# Redesigning a minibinder against an Imm53 family immunity protein

Our target is an Imm53 family immunity protein from Streptomyces olivaceus, or possibly one domain of it.

Target sequence: MFDPTESCHRQEDEDACADIPRGSPWCVGASCGNLGNSREEKLVNSLRFLEAWYAAACDGDWEHSYGVRMETLDNPGWMLVIDLMGTPLQGRLCDREESSADGTWISVKSDGVEVVAAGDLHALESVINAFAEFSA

Starting binder: LSDYELMRLFRRLVNRASFEESYRIYEIFRELVSPEERDLFRRGFEHMMRRKYERMMRERMRGGQ

A model of the two together, with the target as the first chain:
Amino acid sequence: MFDPTESCHRQEDEDACADIPRGSPWCVGASCGNLGNSREEKLVNSLRFLEAWYAAACDGDWEHSYGVRMETLDNPGWMLVIDLMGTPLQGRLCDREESSADGTWISVKSDGVEVVAAGDLHALESVINAFAEFSA
Amino acid sequence: LSDYELMRLFRRLVNRASFEESYRIYEIFRELVSPEERDLFRRGFEHMMRRKYERMMRERMRGGQ
């Protein structure tokens, strides 16, 4: 599951799991009853979400063609690229950009084949969380 | 076969095939994909082939040549 809390907030704990059968390899995250977590707990939860998502994608064949990549940008910033073909996210589109006057920014763009989540140099956790929100 | 199982079989065959064989496998499987999903399938295949090429190039670099 995740902590893509935007989809879960209005649609409380049930939402993040509603579109994915319980017990499937794609039902990531421990519980949908998410909490106001400290900053350190959110970071750990983000990393655990990405790890679990990747593990669920690995079916003995997907990981030989596809994967997850993280790179830095020369802007500077962070970029997370995740291949979607062969996952439940295949074909899911996204074109989201947010920025603030203080130079913080996040972008999530998907053409259905891959999703690219990117952000400023302090946005590593936010980039991973943006993928989690996209995946919900 | 479900669509998921069909696409998993496609990926398995392409992963074991040469580049030329991969295009032949793609042509066969394209006929099994609904018209509405053929553009996505084509773009997914092109991406898979790019990944295949990148993997081959990384392996040549690790081979020390």

Every structure and binding outcome here is computed, and none is measured in an experiment.

## Y4R

We begin in the binder's first helix, where Y4 hydrogen bonds to target D59, and replace it with arginine. Computed against the starting design, our baseline, Y4R is about flat for binding.

We might expect arginine to pair with that aspartate, but it finds no lasting partner. The original hydrogen bond therefore seems dispensable. We keep Y4.

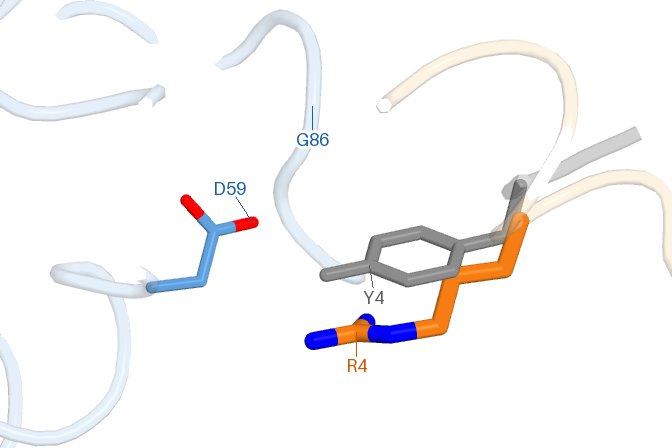
Y4R beside target D59 and G86, with the old side chain gray, the new one orange and target residues blue. Only one of the repeated predictions is pictured each time, with dashes for its possible hydrogen bonds; some don't hold up in repeat predictions, and the text doesn't count them.

## R51E

Now take the binder's third helix, where R51 forms a salt bridge with target D83 and rests against the positively charged target R69. Once R51E is introduced, the predicted interaction weakens.

The glutamate puts a negative charge near target D83 and gains no bridge to R69, so repulsion probably replaces attraction. R51 stays.

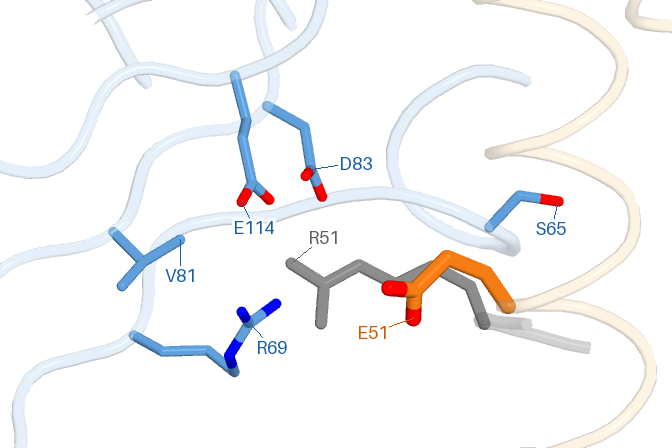
R51E with target S65, R69, V81, D83 and E114.

## R51D

What about aspartate, the shorter acid, in place of that same arginine beside target D83 and R69? If R51D is made, binding is expected to be poorer.

This mutant cannot be placed reliably on the target, so we have no contacts to read. Repulsion from target D83 is again plausible, and the baseline stands.

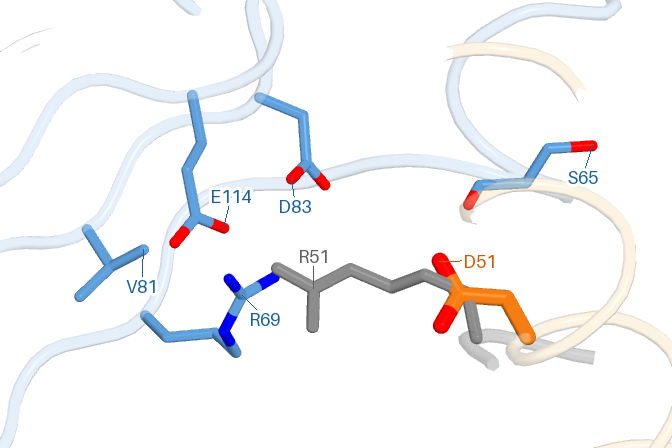
R51D with target S65, R69, V81, D83 and E114.

## H47R

One turn back, binder H47 lies against target Y66 and V113 and hydrogen bonds to D83. In the prediction, changing it to arginine seems to help.

R47 keeps that packing and forms salt bridges with target D83 and E114, despite the like charge of R69 nearby. Binder N15 and M48 also gain contact with target S65, and binder R51 with target Y66. The longer side chain may simply fit this patch better. We carry H47R forward.

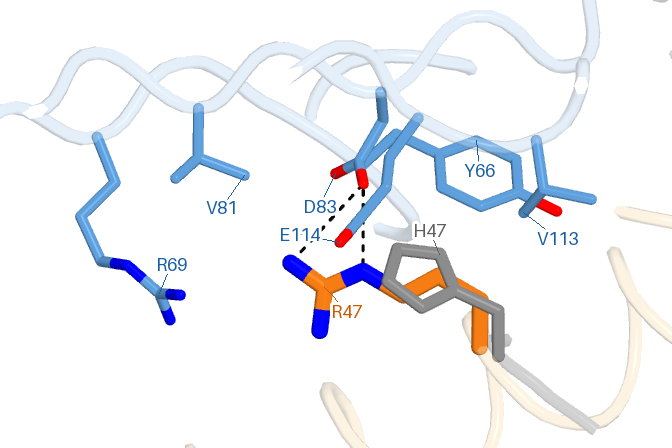
H47R among target Y66, R69, V81, D83, V113 and E114.

## R11A

In the first helix, binder R11 makes a salt bridge with target D59 and leans on Y66. Trimming it to alanine is worth a look, because it improves predicted binding.

A11 holds no steady contact, but the binder shifts, bringing its Y4 onto target G86, T87 and P88. Binder R8 gives up its bridge to target D61 and part of its contact with D59. The bulky R11 may have been obstructing a better overall fit. R11A joins the baseline.

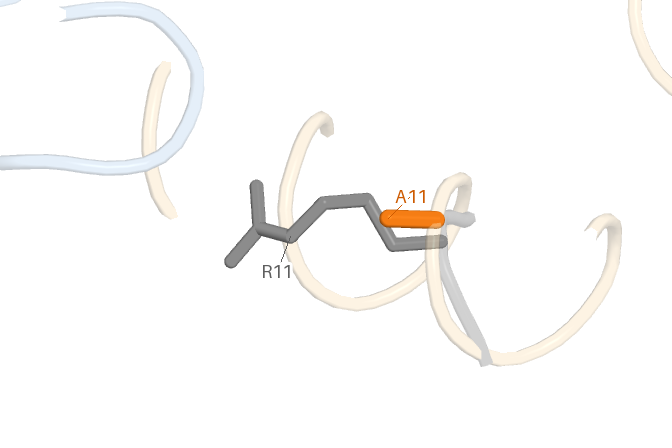
R11A, with the old binder laid onto the new pose.

## R43Y

Binder R43, in the third helix, pairs with target D111 and touches V113. With tyrosine here, modelled affinity is far lower than the baseline's.

Y43 still reaches target V113, but the salt bridge is gone, and binder L40 loses target Q90. This acidic loop appears to favor a positive charge, which a ring cannot supply. We keep R43.

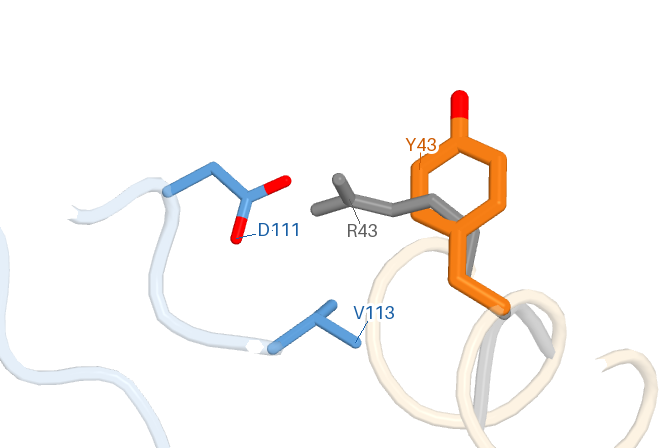
R43Y beside target D111 and V113.

## F10L

Binder F10, in the first helix, has no steady partner on the target. We replace it with leucine, and the computed result is positive for binding.

L10 has no steady partner either. Elsewhere, binder N15 gains a hydrogen bond to the backbone of target D61, while binder M7 leaves target Y66. Perhaps the helices settle differently, but direct contacts do not explain the gain. F10L is carried forward.

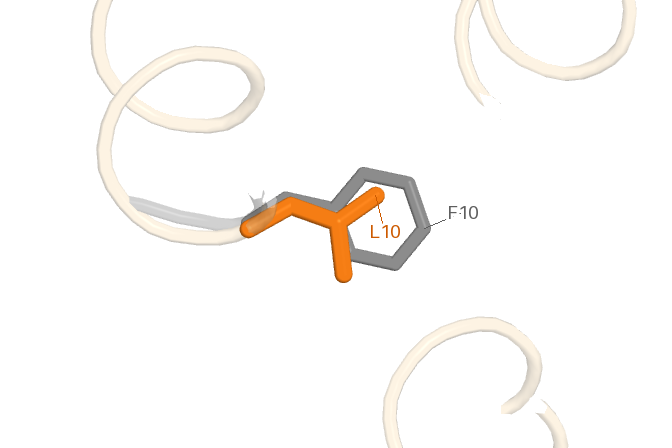
F10L, with no target residue close enough to draw.

## F45Y

In the third helix, binder F45 only grazes target Y66. Once F45Y is introduced, the predicted interaction persists much as before.

Tyrosine makes the same glancing contact, so its added hydroxyl apparently has little to do. The baseline keeps F45.

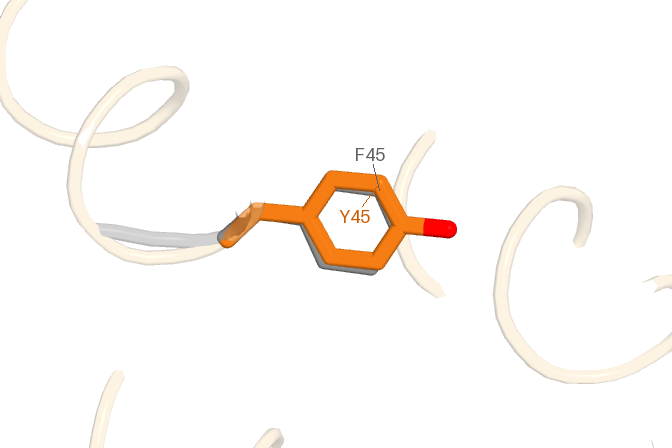
F45Y, with the old binder superimposed on the new pose.

## Y4F

Here we take a hydroxyl away from binder Y4, which now lies along target G86, T87, P88 and Q90. If Y4F is made, binding is predicted to be comparable.

Phenylalanine covers the same loop residues, suggesting that the ring provides the packing in this pose. Y4 remains.

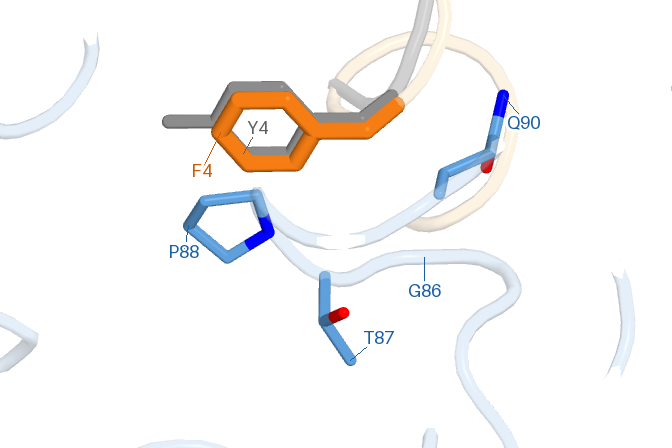
Y4F against target G86, T87, P88 and Q90, with the old binder laid onto the new pose.

## R8G

One turn along, binder R8 forms a salt bridge with target D59, hydrogen bonds to the backbones of A57 and G86, and rests on G86. The change to glycine seems to hurt predicted binding badly.

G8 merely brushes target G86 and Q90. The binder shifts, and its Y4 and M7 lose target G86 while making new contacts with Q90. Losing arginine's polar network is the likely cause, and glycine may also loosen the helix. We keep R8.

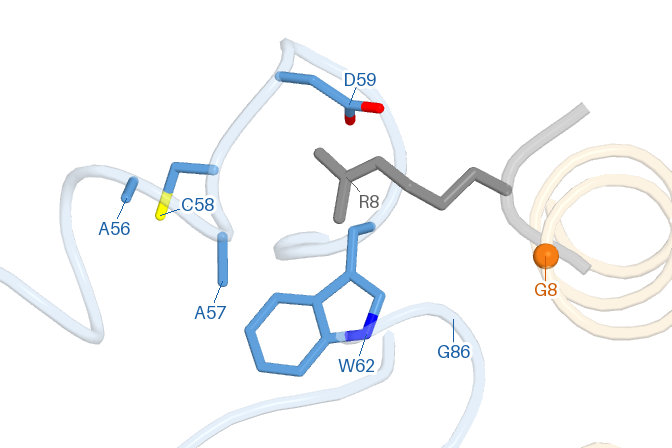
R8G with target A56, A57, C58, D59, W62 and G86.

## A11R

Binder A11 now sits just within reach of target D61. Restoring arginine, this time alongside L10, deserves attention because it severely impairs predicted binding.

No dependable pose emerges, so contacts cannot tell us why. The result does agree with R11A, suggesting that this position has little room for arginine. A11 stays.

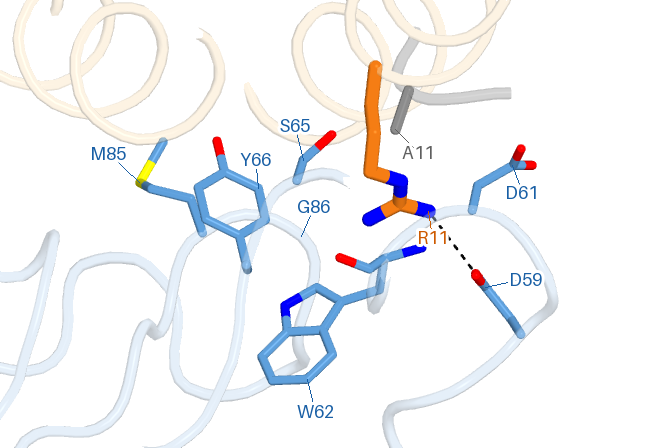
A11R with target D59, D61, W62, S65, Y66, M85 and G86.

## R47M

Back in the third helix, binder R47 lies on target Y66 and bridges to D83 and E114. For the methionine mutant, computed affinity is similar to the baseline's.

M47 gives up the salt bridges and packs against target Y66 and V113. That refines our reading of H47R: a long, flexible side chain may be what counts, with hydrophobic packing able to stand in for charge pairing. We retain R47.

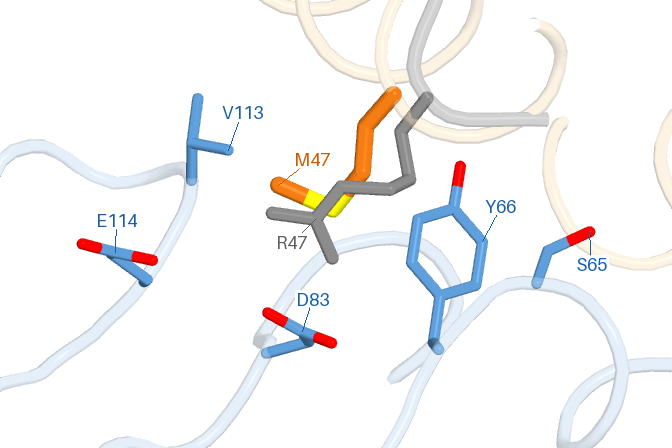
R47M among target S65, Y66, D83, V113 and E114.

## M7L

Binder M7, in the first helix, nestles against target M85 and G86. Computed against the baseline, a leucine replacement leaves binding roughly level.

L7 keeps those contacts and adds target Y66. Either hydrophobic side chain seems adequate, and M7 stays.

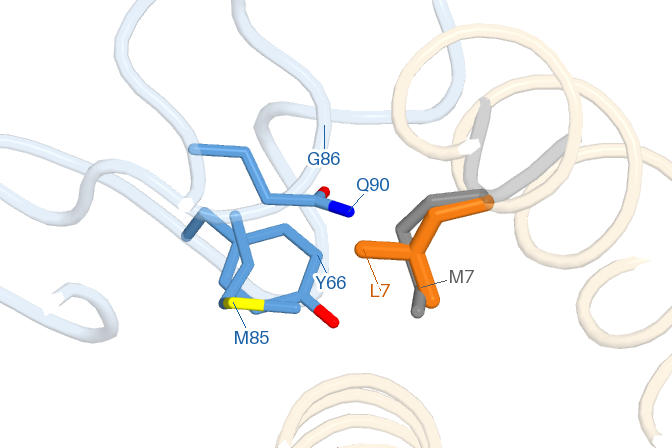
M7L near target Y66, M85, G86 and Q90, with the old binder laid onto the new pose.

## R8F

We return to binder R8, with its links to target A57, D59 and G86, and try an aromatic ring. Once R8F is introduced, the modelled interaction weakens sharply.

F8 touches target G86 but cannot form the hydrogen bonds or salt bridge. The binder shifts, with many of the same contact changes as in R8G. Bulk alone appears insufficient, so R8 remains.

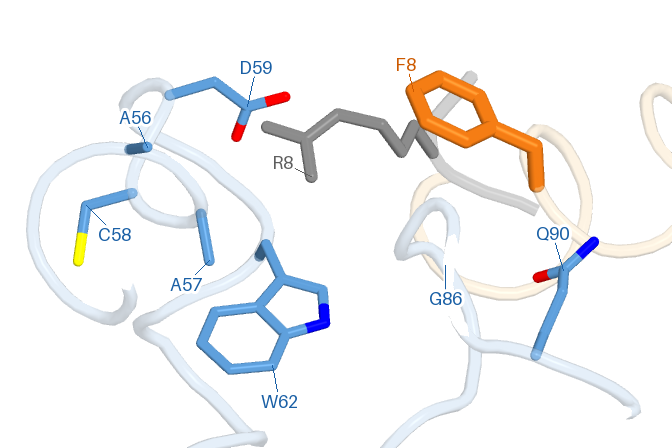
R8F with target A56, A57, C58, D59, W62, G86 and Q90.

## L40R

Binder L40, in the third helix, sits against target M85, Q90, G112 and V113. If we make it arginine, binding is expected to be about the same.

R40 trades target Q90 for G91, keeps the other packing and hydrogen bonds to the backbone of D111. Its long hydrocarbon stem probably does leucine's job. The baseline keeps L40.

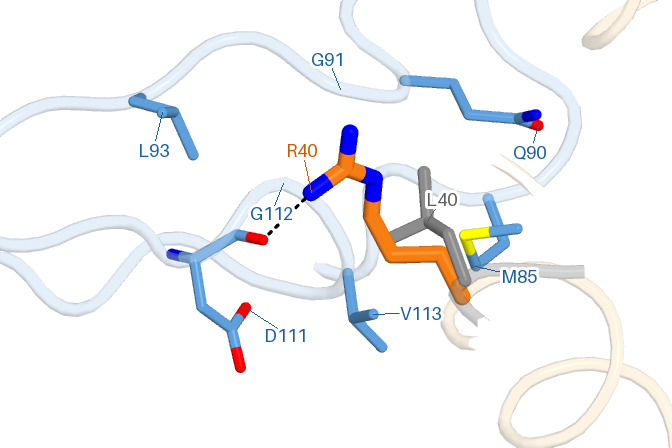
L40R among target M85, Q90, G91, L93, D111, G112 and V113.

## R51N

In the current baseline, binder R51 rests on target S65 and no longer bridges to D83. The change to asparagine seems to do little to predicted binding.

N51 still touches target S65 and adds a hydrogen bond to its backbone. Positive charge appears optional in this pose; remember that the two acids were tried in the starting design. We leave R51 in place.

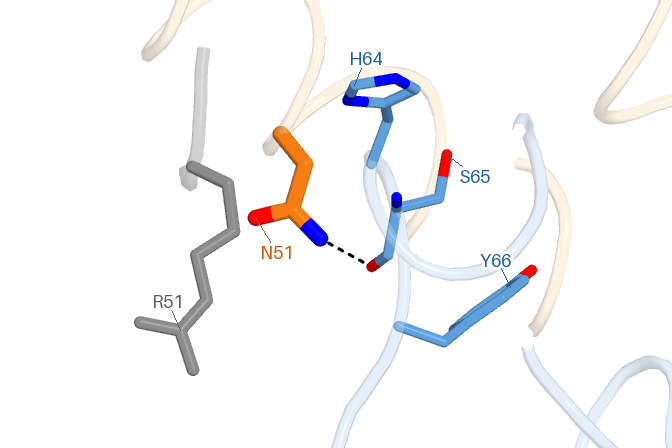
R51N beside target H64, S65 and Y66.

## R8N

Next, asparagine replaces binder R8, which spans target D59 and the backbones of A57 and G86. This mutant is instructive, because it greatly impairs predicted binding.

N8 hydrogen bonds to target D59 but loses the backbone links. Binder R12 also loses its bridge to target D59, and binder L40 its contact with target V113. Together with glycine and phenylalanine, this suggests that the site needs arginine's combination of reach, charge and hydrogen bond donors. R8 stays.

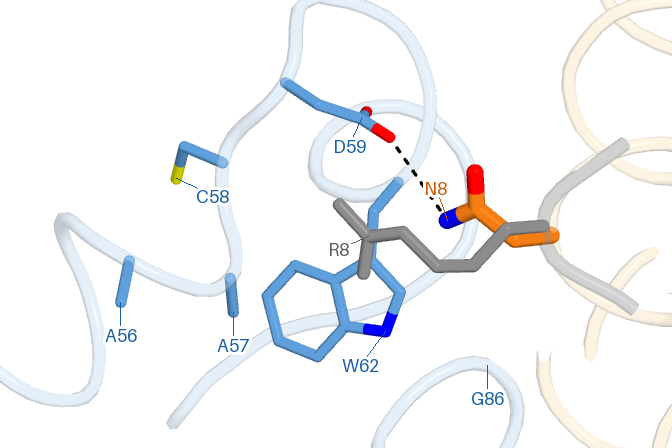
R8N with target A56, A57, C58, D59, W62 and G86.

## L40M

Now methionine takes the place of binder L40, against target M85, Q90, G112 and V113. Its predicted affinity is close to the baseline's.

Like arginine, M40 exchanges target Q90 for G91 and preserves the rest. This patch seems to accept several side chains with enough nonpolar surface. We keep L40.

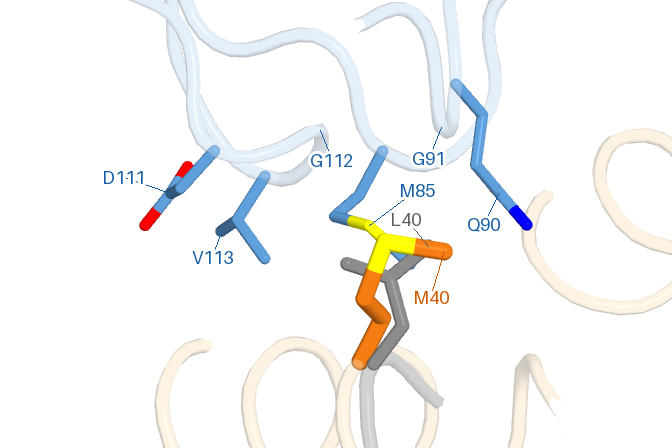
L40M among target M85, Q90, G91, D111, G112 and V113.

## M48D

Binder M48, in the third helix, covers target S65 and Y66. We replace it with aspartate, and the computed outcome is strongly negative for binding.

D48 hardly reaches target Y66, and the pose shifts. Some contacts appear, but binder Y4 loses target P88 and Q90, and binder M7 loses target G86. A short, charged group is probably a poor substitute for methionine against an aromatic ring. M48 stays.

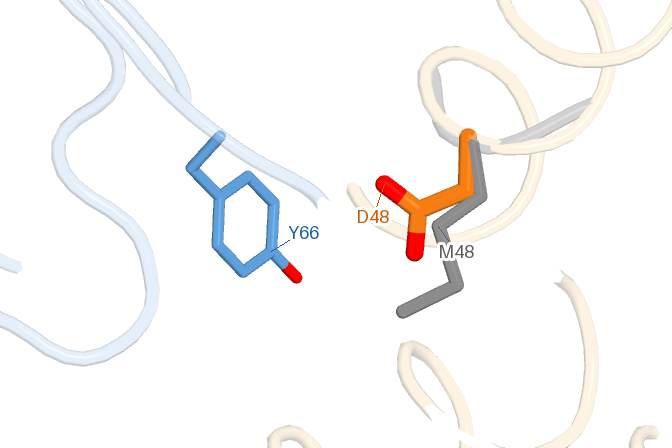
M48D beside target Y66, with the old binder laid onto the new pose.

## F10L/R11A/H47R

The best design overall carries F10L/R11A/H47R. It is predicted to bind far better than the start, and its interface is modelled with confidence.

Final binder: LSDYELMRLLARLVNRASFEESYRIYEIFRELVSPEERDLFRRGFERMMRRKYERMMRERMRGGQ

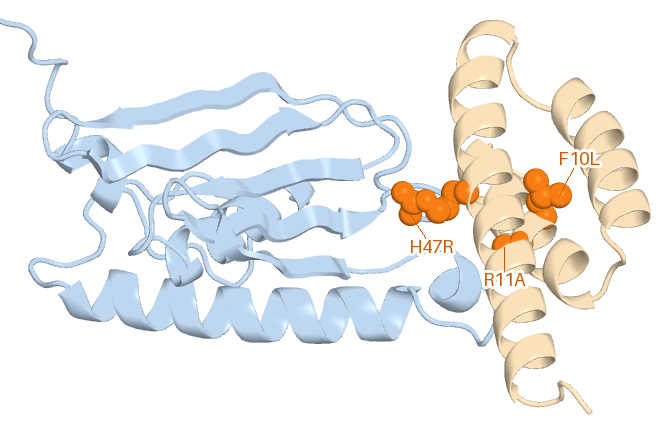
The final complex, with the target pale blue, the binder pale orange and the F10L/R11A/H47R side chains as orange spheres.

So what does this target want? Along the binder's first helix, the predictions favor arginine at position 8, tying target D59 to the backbones of A57 and G86. They favor alanine over arginine at 11 and, for less clear reasons, leucine over phenylalanine at 10. Either tyrosine or phenylalanine at 4, and methionine or leucine at 7, suits the loop around target G86. Binder R12, N15 and R16 engage target D61, although no mutant tests them.

Along the third helix, the predictions favor arginine at 43 for target D111, a long arginine or methionine at 47, and methionine at 48 over target Y66. Binder position 40 accepts leucine, methionine or arginine, and 51 accepts arginine or asparagine.

The things to avoid, on these predictions, are giving up binder R8 or R43, restoring arginine at 11, and placing an acid at 48 or 51.